Researcher: The target is the medium/long-chain acyl-CoA thioesterase YigI from an Acidimicrobiia bacterium.

Target sequence: MSAPQPPPSEFEPSAEPEPIAEPDPAADPAAPADPHAEPAPADLTAPHAARFGPLPEHVLERWSKFCTHGGYFPERMGMVVEELRRDYSRLRLPWRPTFRQRTGVMHGGVIAALVDTTVVPAIAAHYEGDPRMGTINLAVQYLRPVVDRDLVAEAWVEHRGRSVVFCRAEVRSVGAGGEVDLAATATLVFRVSASAVPVDAAD

Starting minibinder: NSFDDDDDDDDELEDELDAMFARAMDQLRRAARSLIRKSSDGGGGGDSEKAIAIILQIQEEQMRQAIQMVIEAERREDEERR

Backbone model:
Amino acid sequence: MSAPQPPPSEFEPSAEPEPIAEPDPAADPAAPADPHAEPAPADLTAPHAARFGPLPEHVLERWSKFCTHGGYFPERMGMVVEELRRDYSRLRLPWRPTFRQRTGVMHGGVIAALVDTTVVPAIAAHYEGDPRMGTINLAVQYLRPVVDRDLVAEAWVEHRGRSVVFCRAEVRSVGAGGEVDLAATATLVFRVSASAVPVDAAD
Amino acid sequence: NSFDDDDDDDDELEDELDAMFARAMDQLRRAARSLIRKSSDGGGGGDSEKAIAIILQIQEEQMRQAIQMVIEAERREDEERR
Repeated sequence: MSAPQPPPSEFEPSAEPEPIAEPDPAADPAAPADPHAEPAPADLTAPHAARFGPLPEHVLERWSKFCTHGGYFPERMGMVVEELRRDYSRLRLPWRPTFRQRTGVMHGGVIAALVDTTVVPAIAAHYEGDPRMGTINLAVQYLRPVVDRDLVAEAWVEHRGRSVVFCRAEVRSVGAGGEVDLAATATLVFRVSASAVPVDAAD
Repeated sequence: NSFDDDDDDDDELEDELDAMFARAMDQLRRAARSLIRKSSDGGGGGDSEKAIAIILQIQEEQMRQAIQMVIEAERREDEERR
């Protein structure tokens, strides 16, 4: 006995990302950073970013495509790279109705998937090429329910051994009025090939 | 016949990591039971903040312990390699 697949009639995503906000001189992506400007609004969603230094430009360019290349899982979920630094990654996940479980709360699996995805550039941008990596452990602590809000996930390396890398993550929800709540924390342990070579090793 | 010291070291580290994660799971279970008992006692809004702090504290301790285990395992490996 074979089970028929459900019809695909509701798979047409009509949601493009929200229309681009009206231009703001401080928010213009083409404008050079103003050294005297007040901190960007994203500071509330990114309390850990300043702890980490910048990536080399070619590494940053390579990994900034992480969520928009190949039609893979991050792109299909609508994840967006917001910022990458050495040992640090921040992604945004715009809310979609399909993330909601029957009770109206965002499914915890969405949060876990975002965490597991966000950590990859934080680990991998340290190395040349595309090192083999695998999750040993992912533990998520769900601290506050998320209702119809965008998520911002920060992930960073806590300790980098030769073949085992320890990471942390924090997930914040962002309300329409700019409210920011800590929704989850996580720890991750990854195996990385012992032969992986850091991008800055000799040069 | 060849001597497989490197394979034994990898197995030992994996066993140590497995044991550390098992202890971490026990700590989370105990913290969860404590929060359930406090919730049954009719705790106020401060219980949520205490629960978050306890979970973060446990998470931090587990991470610290695991990192130390890896540092020590790598130190032993370096001494054996000369």

Modeller: Every structure and outcome here comes from a computed model and remains unverified by measurement.

Researcher: The first trial is Met25→Ala + Ile36→Arg, in the binder's first helix. The starting design has no reliable placement on the target, so neither old residue has a known partner. Is this variant predicted to bind more strongly?

Modeller: Yes, it appears to, and it becomes the reference. Neither new residue touches the target consistently, so contacts don't explain the gain, and neither swap can take the credit alone.

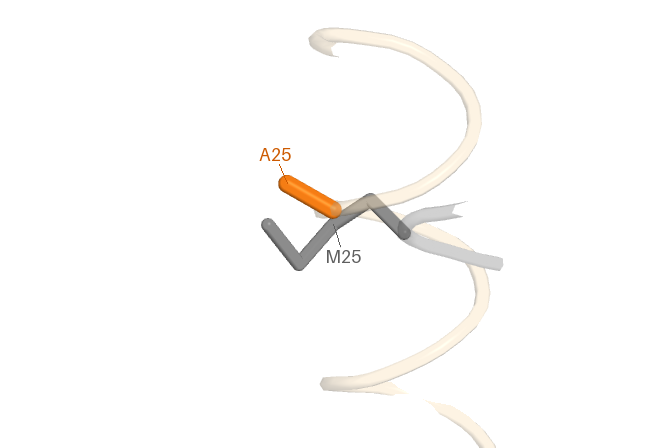
Met25→Ala, with no target residue near enough to draw; close-ups show the old side chain in gray, the new in orange and target residues in blue. Dashes in these pictures mark polar contacts in a single prediction; the description keeps to bonds found in a majority of the models.

Researcher: Glu74, in the binder's second helix, rests against the target's loop residue Arg162 and makes hydrogen bonds with it involving both backbones. Is complex formation favoured or disfavoured by Glu74→Tyr?

Modeller: Strongly disfavoured in the prediction, so Glu74 stays. The variant has no dependable docking position. An acid suits an arginine's neighbourhood, and a bulky, neutral ring probably cannot reproduce that polar fit.

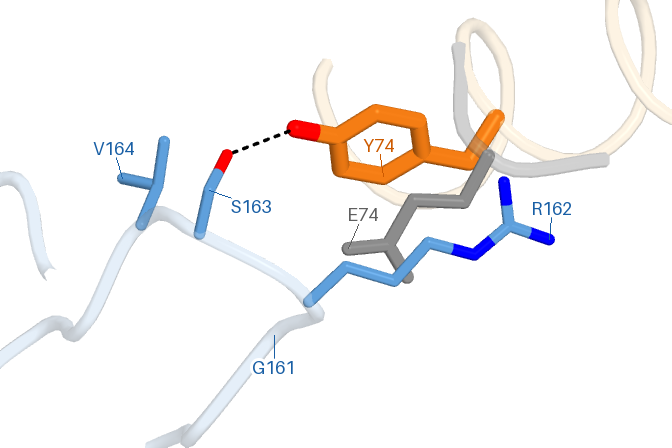
Glu74→Tyr beside the target's Gly161, Arg162, Ser163 and Val164.

Researcher: Phe21, in the first helix, lies against the target's Asn137 and Val189, while Glu74 still holds Arg162. Phe21→Tyr + Glu74→Ile: good idea or bad idea for binding?

Modeller: Bad idea; predicted binding drops sharply, and the reference stands. Again the binder finds no settled position. I suspect the loss of Glu74, since isoleucine has no polar side chain to offer the loop, but this pair cannot separate the two swaps.

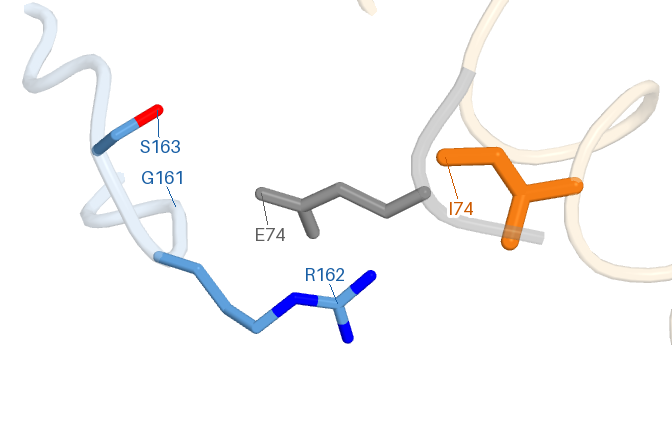
Glu74→Ile, with the variant laid onto the earlier design's pose, near the target's Gly161, Arg162 and Ser163.

Researcher: Ser34, in the first helix, has no regular partner on the target. Is the Ser34→Arg variant predicted to bind more strongly?

Modeller: No, it appears comparable, and we keep serine. The arginine finds no partner either, which likely explains the indifference. The binder's Ile55 loses its touch on the target's Gln141 at no evident cost.

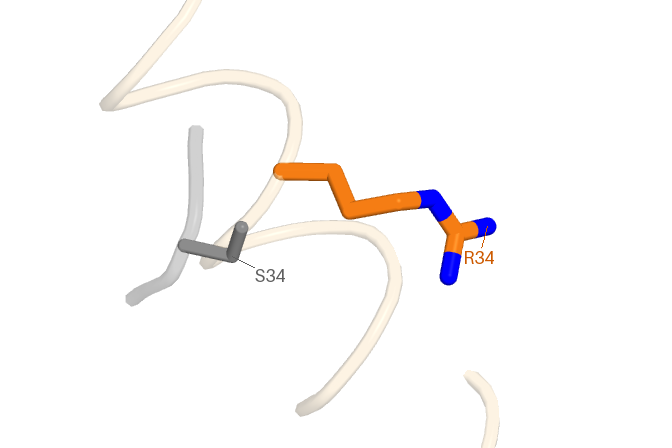
Ser34→Arg, with no target residue near enough to draw.

Researcher: Glu14, earlier in that helix, leans on the target's Ile136 and forms a salt bridge with Arg191. Does Glu14→Gln favour or disfavour the complex?

Modeller: Neither; modelled formation is about the same, so Glu14 remains. Glutamine hydrogen-bonds to Arg191 and leaves Ile136. The charge pairing seems dispensable here.

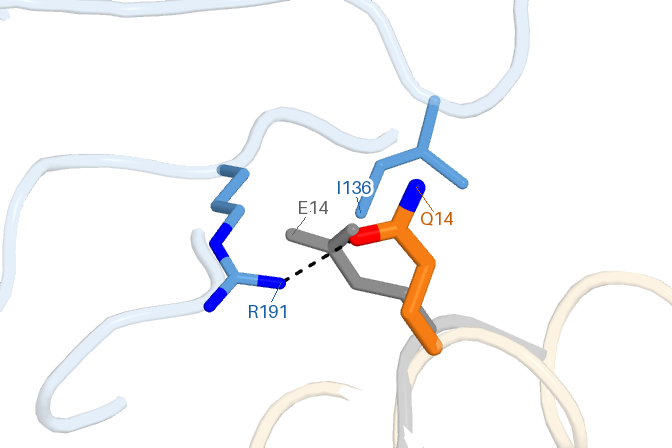
Glu14→Gln with the target's Ile136 and Arg191.

Researcher: What about Phe21→Tyr alone, where the ring meets the target's Asn137 and Val189? Good idea or bad?

Modeller: Neither, really. Predicted binding holds steady, and Phe21 stays. Tyrosine keeps both contacts, so there seems to be room for its hydroxyl. That points to Glu74→Ile as the damaging half of the earlier pair.

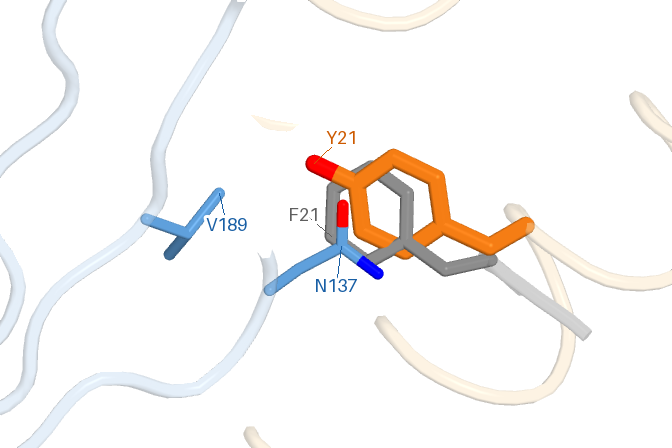
Phe21→Tyr against the target's Asn137 and Val189.

Researcher: Val70, in the second helix, touches Val164 and Phe166 on a target strand. Is Val70→Asn expected to strengthen binding?

Modeller: Yes, it appears to bind more strongly, and this is the new reference. Asn70 keeps only Phe166, but contacts appear further away: the binder's Leu28 meets the target's Gln141, and its Glu49 and Ile52 reach Arg144, the glutamate through a salt bridge. The binder may be seating itself differently, since the local contacts alone don't account for the gain.

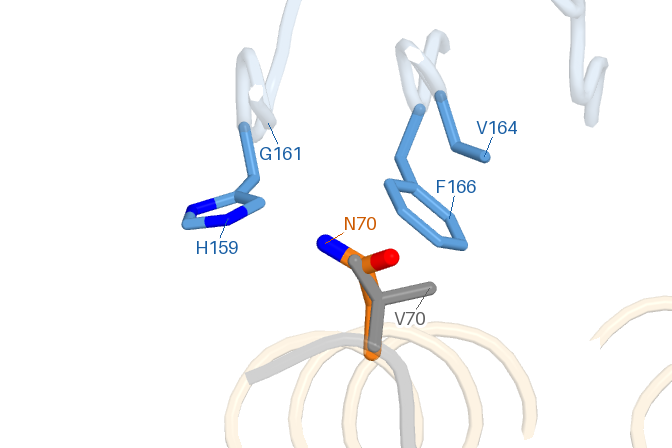
Val70→Asn near the target's His159, Gly161, Val164 and Phe166.

Researcher: One helical turn back, Ile67 sits against the target's His159 and Phe166. Is complex formation favoured or disfavoured by Ile67→Leu?

Modeller: Heavily disfavoured in the model, so we keep isoleucine. The variant cannot be placed reliably. Leucine is the same size and similarly hydrophobic but branches one carbon further out, which suggests that shape matters against these two rings.

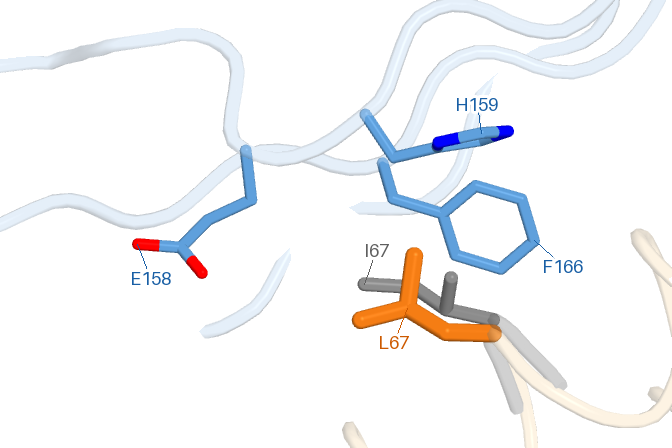
Ile67→Leu with the target's Glu158, His159 and Phe166.

Researcher: Its neighbour Ala66 also touches the target's Phe166. Ala66→Met: good or bad for binding?

Modeller: Neither; expected affinity hardly moves, and the reference is unchanged. Methionine reaches Val189 as well as Phe166, and the binder's Met63 and Ile67 pick up the target's Glu158. There is apparently space for a longer chain, but little reward for filling it.

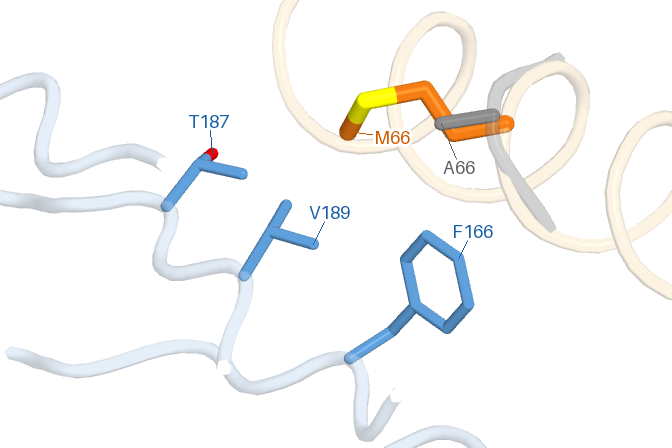
Ala66→Met near the target's Phe166, Thr187 and Val189.

Researcher: Ser39, late in the first helix, makes no lasting contact with the target. Is the Ser39→Gln variant predicted to bind more strongly?

Modeller: Yes, it appears to, and it takes over as the reference. Gln39 hydrogen-bonds to the backbone of the target's loop residue Leu143. Its extra length probably spans a gap that serine cannot.

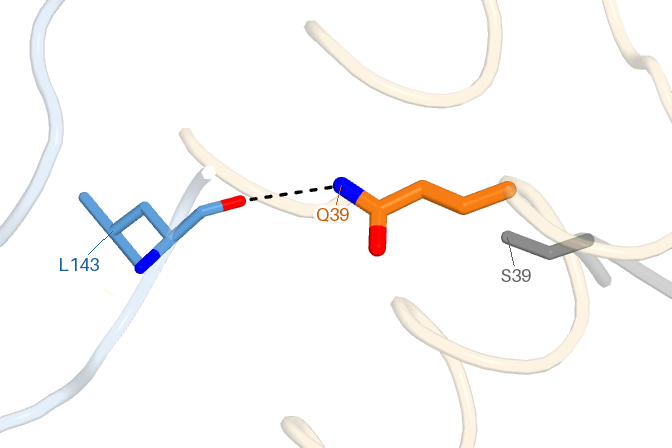
Ser39→Gln beside the target's Leu143.

Researcher: The binder's Phe3, in its opening loop, has no stable target contact, and Leu35, in the first helix, rests on the target's Leu143. Does Phe3→Gly + Leu35→Met favour or disfavour the complex?

Modeller: It is predicted to disfavour it greatly, so neither swap is kept. Neither new residue holds the target, and Gln39 loses its hydrogen bond to Leu143. The flexible methionine may fail to secure that loop as leucine does, though the glycine could contribute too.

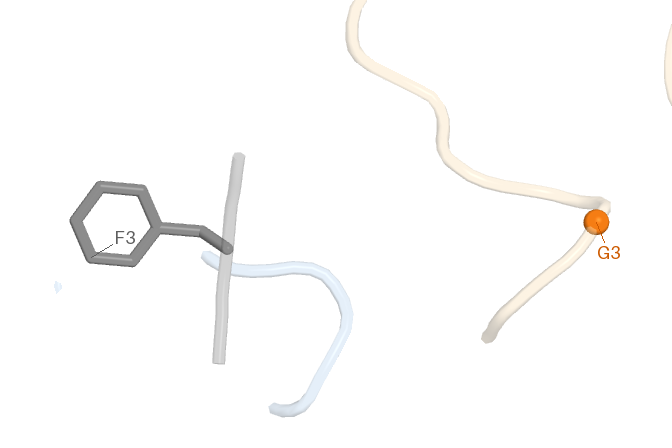
Phe3→Gly, with the old binder laid onto the new pose and no target residue near enough to draw.

Researcher: Asp18 and Ala32, both in the first helix, lack consistent target partners. Asp18→Gln + Ala32→Met: good idea or bad idea?

Modeller: Good idea; predicted affinity rises, and both enter the reference. Gln18 hydrogen-bonds to the backbone of the target's Ile136, Met32 lies against Gln141, and the binder's Leu17 now meets Ile136 too. Both longer side chains plausibly help by reaching the strand, but their shares are unknown.

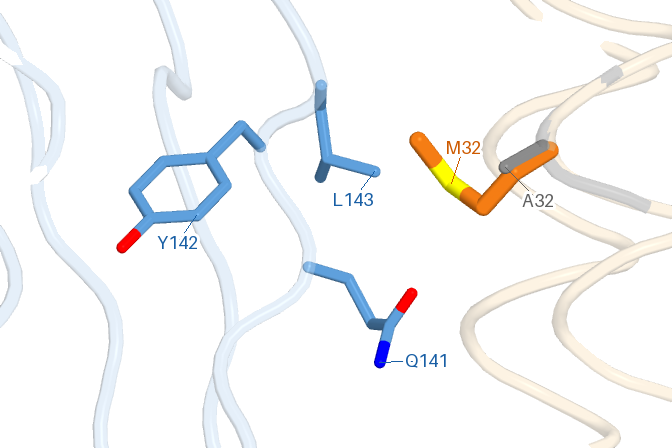
Ala32→Met near the target's Gln141, Tyr142 and Leu143.

Researcher: In this reference, Ala66 still touches the target's Phe166. Is Ala66→Met predicted to strengthen binding now?

Modeller: No, it appears comparable, and alanine stays. Met66 again adds Val189, while the binder's Met63 gains the target's Arg168 and Ile67 gains Glu158. On the first helix, Leu17 and Gln18 let go of Ile136, and Phe21 trades Thr187 for it. The gains and losses may cancel.

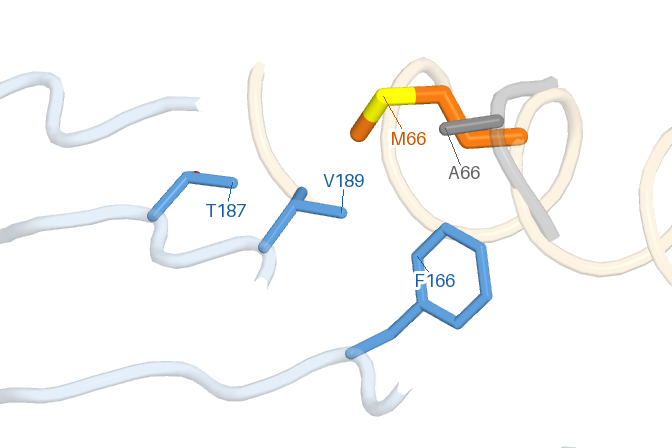
Ala66→Met with the target's Phe166, Thr187 and Val189.

Researcher: Glu61, in the second helix, doesn't regularly engage the target. Is complex formation favoured or disfavoured by Glu61→Thr?

Modeller: Neither; it is essentially unaffected in the model, so we retain Glu61. Threonine makes no steady contact either. A salt bridge between the binder's Glu74 and the target's Arg162 disappears, hinting that Glu74 offers more than that one interaction.

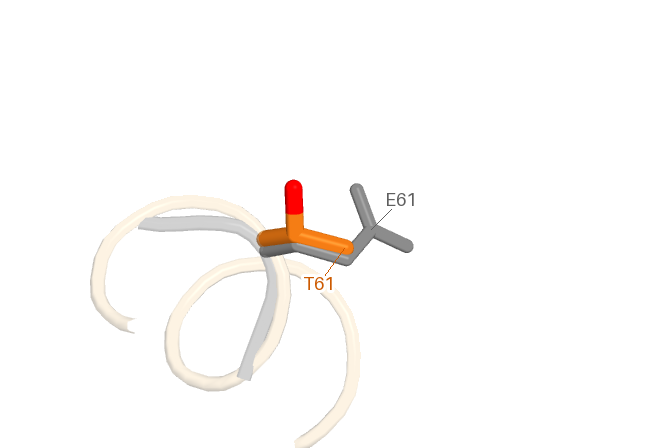
Glu61→Thr, with no target residue near enough to draw.

Researcher: Back to Glu14, with its Ile136 contact and Arg191 salt bridge on the target. Is Glu14→Ile a good or bad idea?

Modeller: Neither, really. Computed binding holds steady, and the reference stays. Isoleucine lies against both residues, while the binder's Asp11 takes up a salt bridge with Arg191 and Phe3 touches it as well, perhaps compensating. Leu17 leaves the target's Ile136, and Glu74 loses its salt bridge and one hydrogen bond with Arg162.

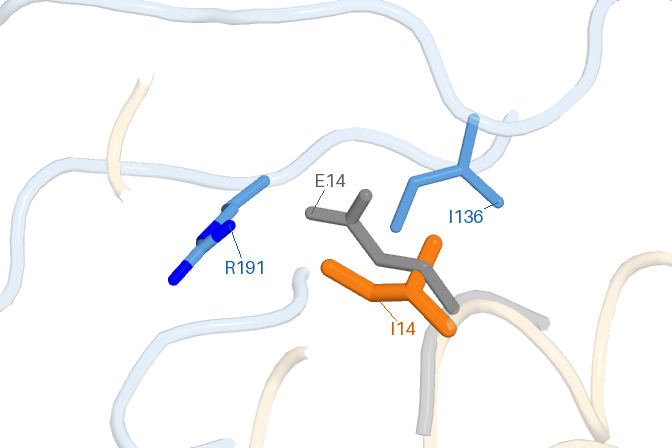
Glu14→Ile, with the old binder laid onto the new pose, beside the target's Ile136 and Arg191.

Researcher: The binder's Leu35 rests on the target's Leu143. Is the Leu35→Phe variant predicted to bind more strongly?

Modeller: No, it appears to bind more weakly, so leucine stays. The ring still touches Leu143, and the binder's Gln59 gains the target's Thr187, but Leu17 loses Ile136 and Phe21 loses Thr187. The extra bulk may nudge the first helix out of its seat.

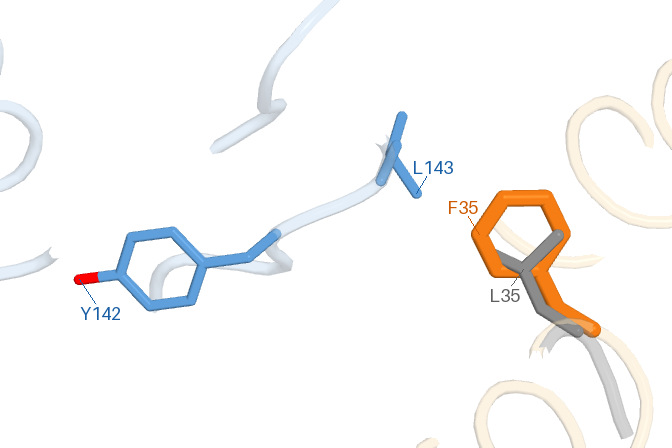
Leu35→Phe with the target's Tyr142 and Leu143.

Researcher: The binder's Phe21 now covers the target's Asn137, Thr187 and Val189. Does Phe21→Val favour or disfavour the complex?

Modeller: The prediction strongly disfavours it, and Phe21 is retained. Valine holds none of those residues, and the binder's Leu17 and Met32 slip off Ile136 and Gln141. Since tyrosine is tolerated, a large ring probably anchors this helix, and valine is too short.

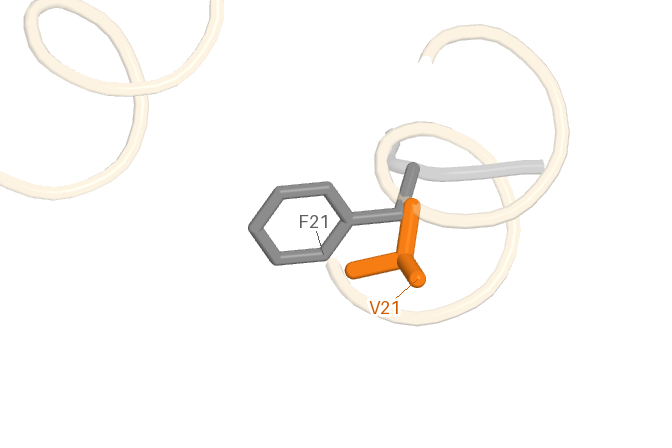
Phe21→Val, with the old binder laid onto the new pose and no target residue near enough to draw.

Researcher: Which design is best overall?

Modeller: The reference carrying Met25→Ala + Ile36→Arg + Val70→Asn + Ser39→Gln + Asp18→Gln + Ala32→Met. It is predicted to bind far better than the start, with a well-defined interface.

Final sequence: NSFDDDDDDDDELEDELQAMFARAADQLRRAMRSLRRKQSDGGGGGDSEKAIAIILQIQEEQMRQAIQMNIEAERREDEERR

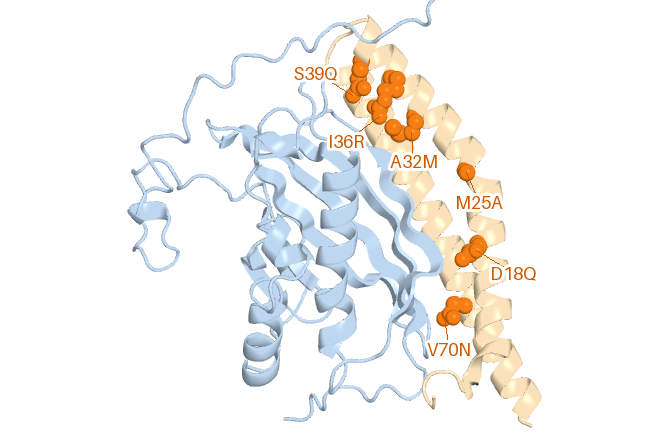
The whole final complex, with the target pale blue, the binder pale orange and side chains that differ from the start as orange spheres.

Researcher: So what does this target want from a binder?

Modeller: The predictions favour two helices laid over its strands, with well-fitted hydrophobic side chains. That means an aromatic ring at binder position 21 against the target's Asn137, Thr187 and Val189, isoleucine at 67 against His159 and Phe166, and leucine at 35 against Leu143. Nearby, Met32 meets Gln141, and asparagine is preferred to valine at 70, beside Phe166.

They also favour polar side chains long enough to reach the target's backbone: in the final model, the binder's Gln18, Arg36 and Gln39 hydrogen-bond to Ile136, Tyr142 and Leu143, respectively. Glutamate belongs at 74, where it pairs with the target's Arg162 alongside the binder's Glu77 and Asp78.

Binder positions 14, 34, 61 and 66 tolerate the swaps tried without a predicted gain. The changes to avoid are shrinking the ring at 21, altering the branching at 67, adding bulk at 35 and replacing Glu74 with an aromatic or hydrophobic residue.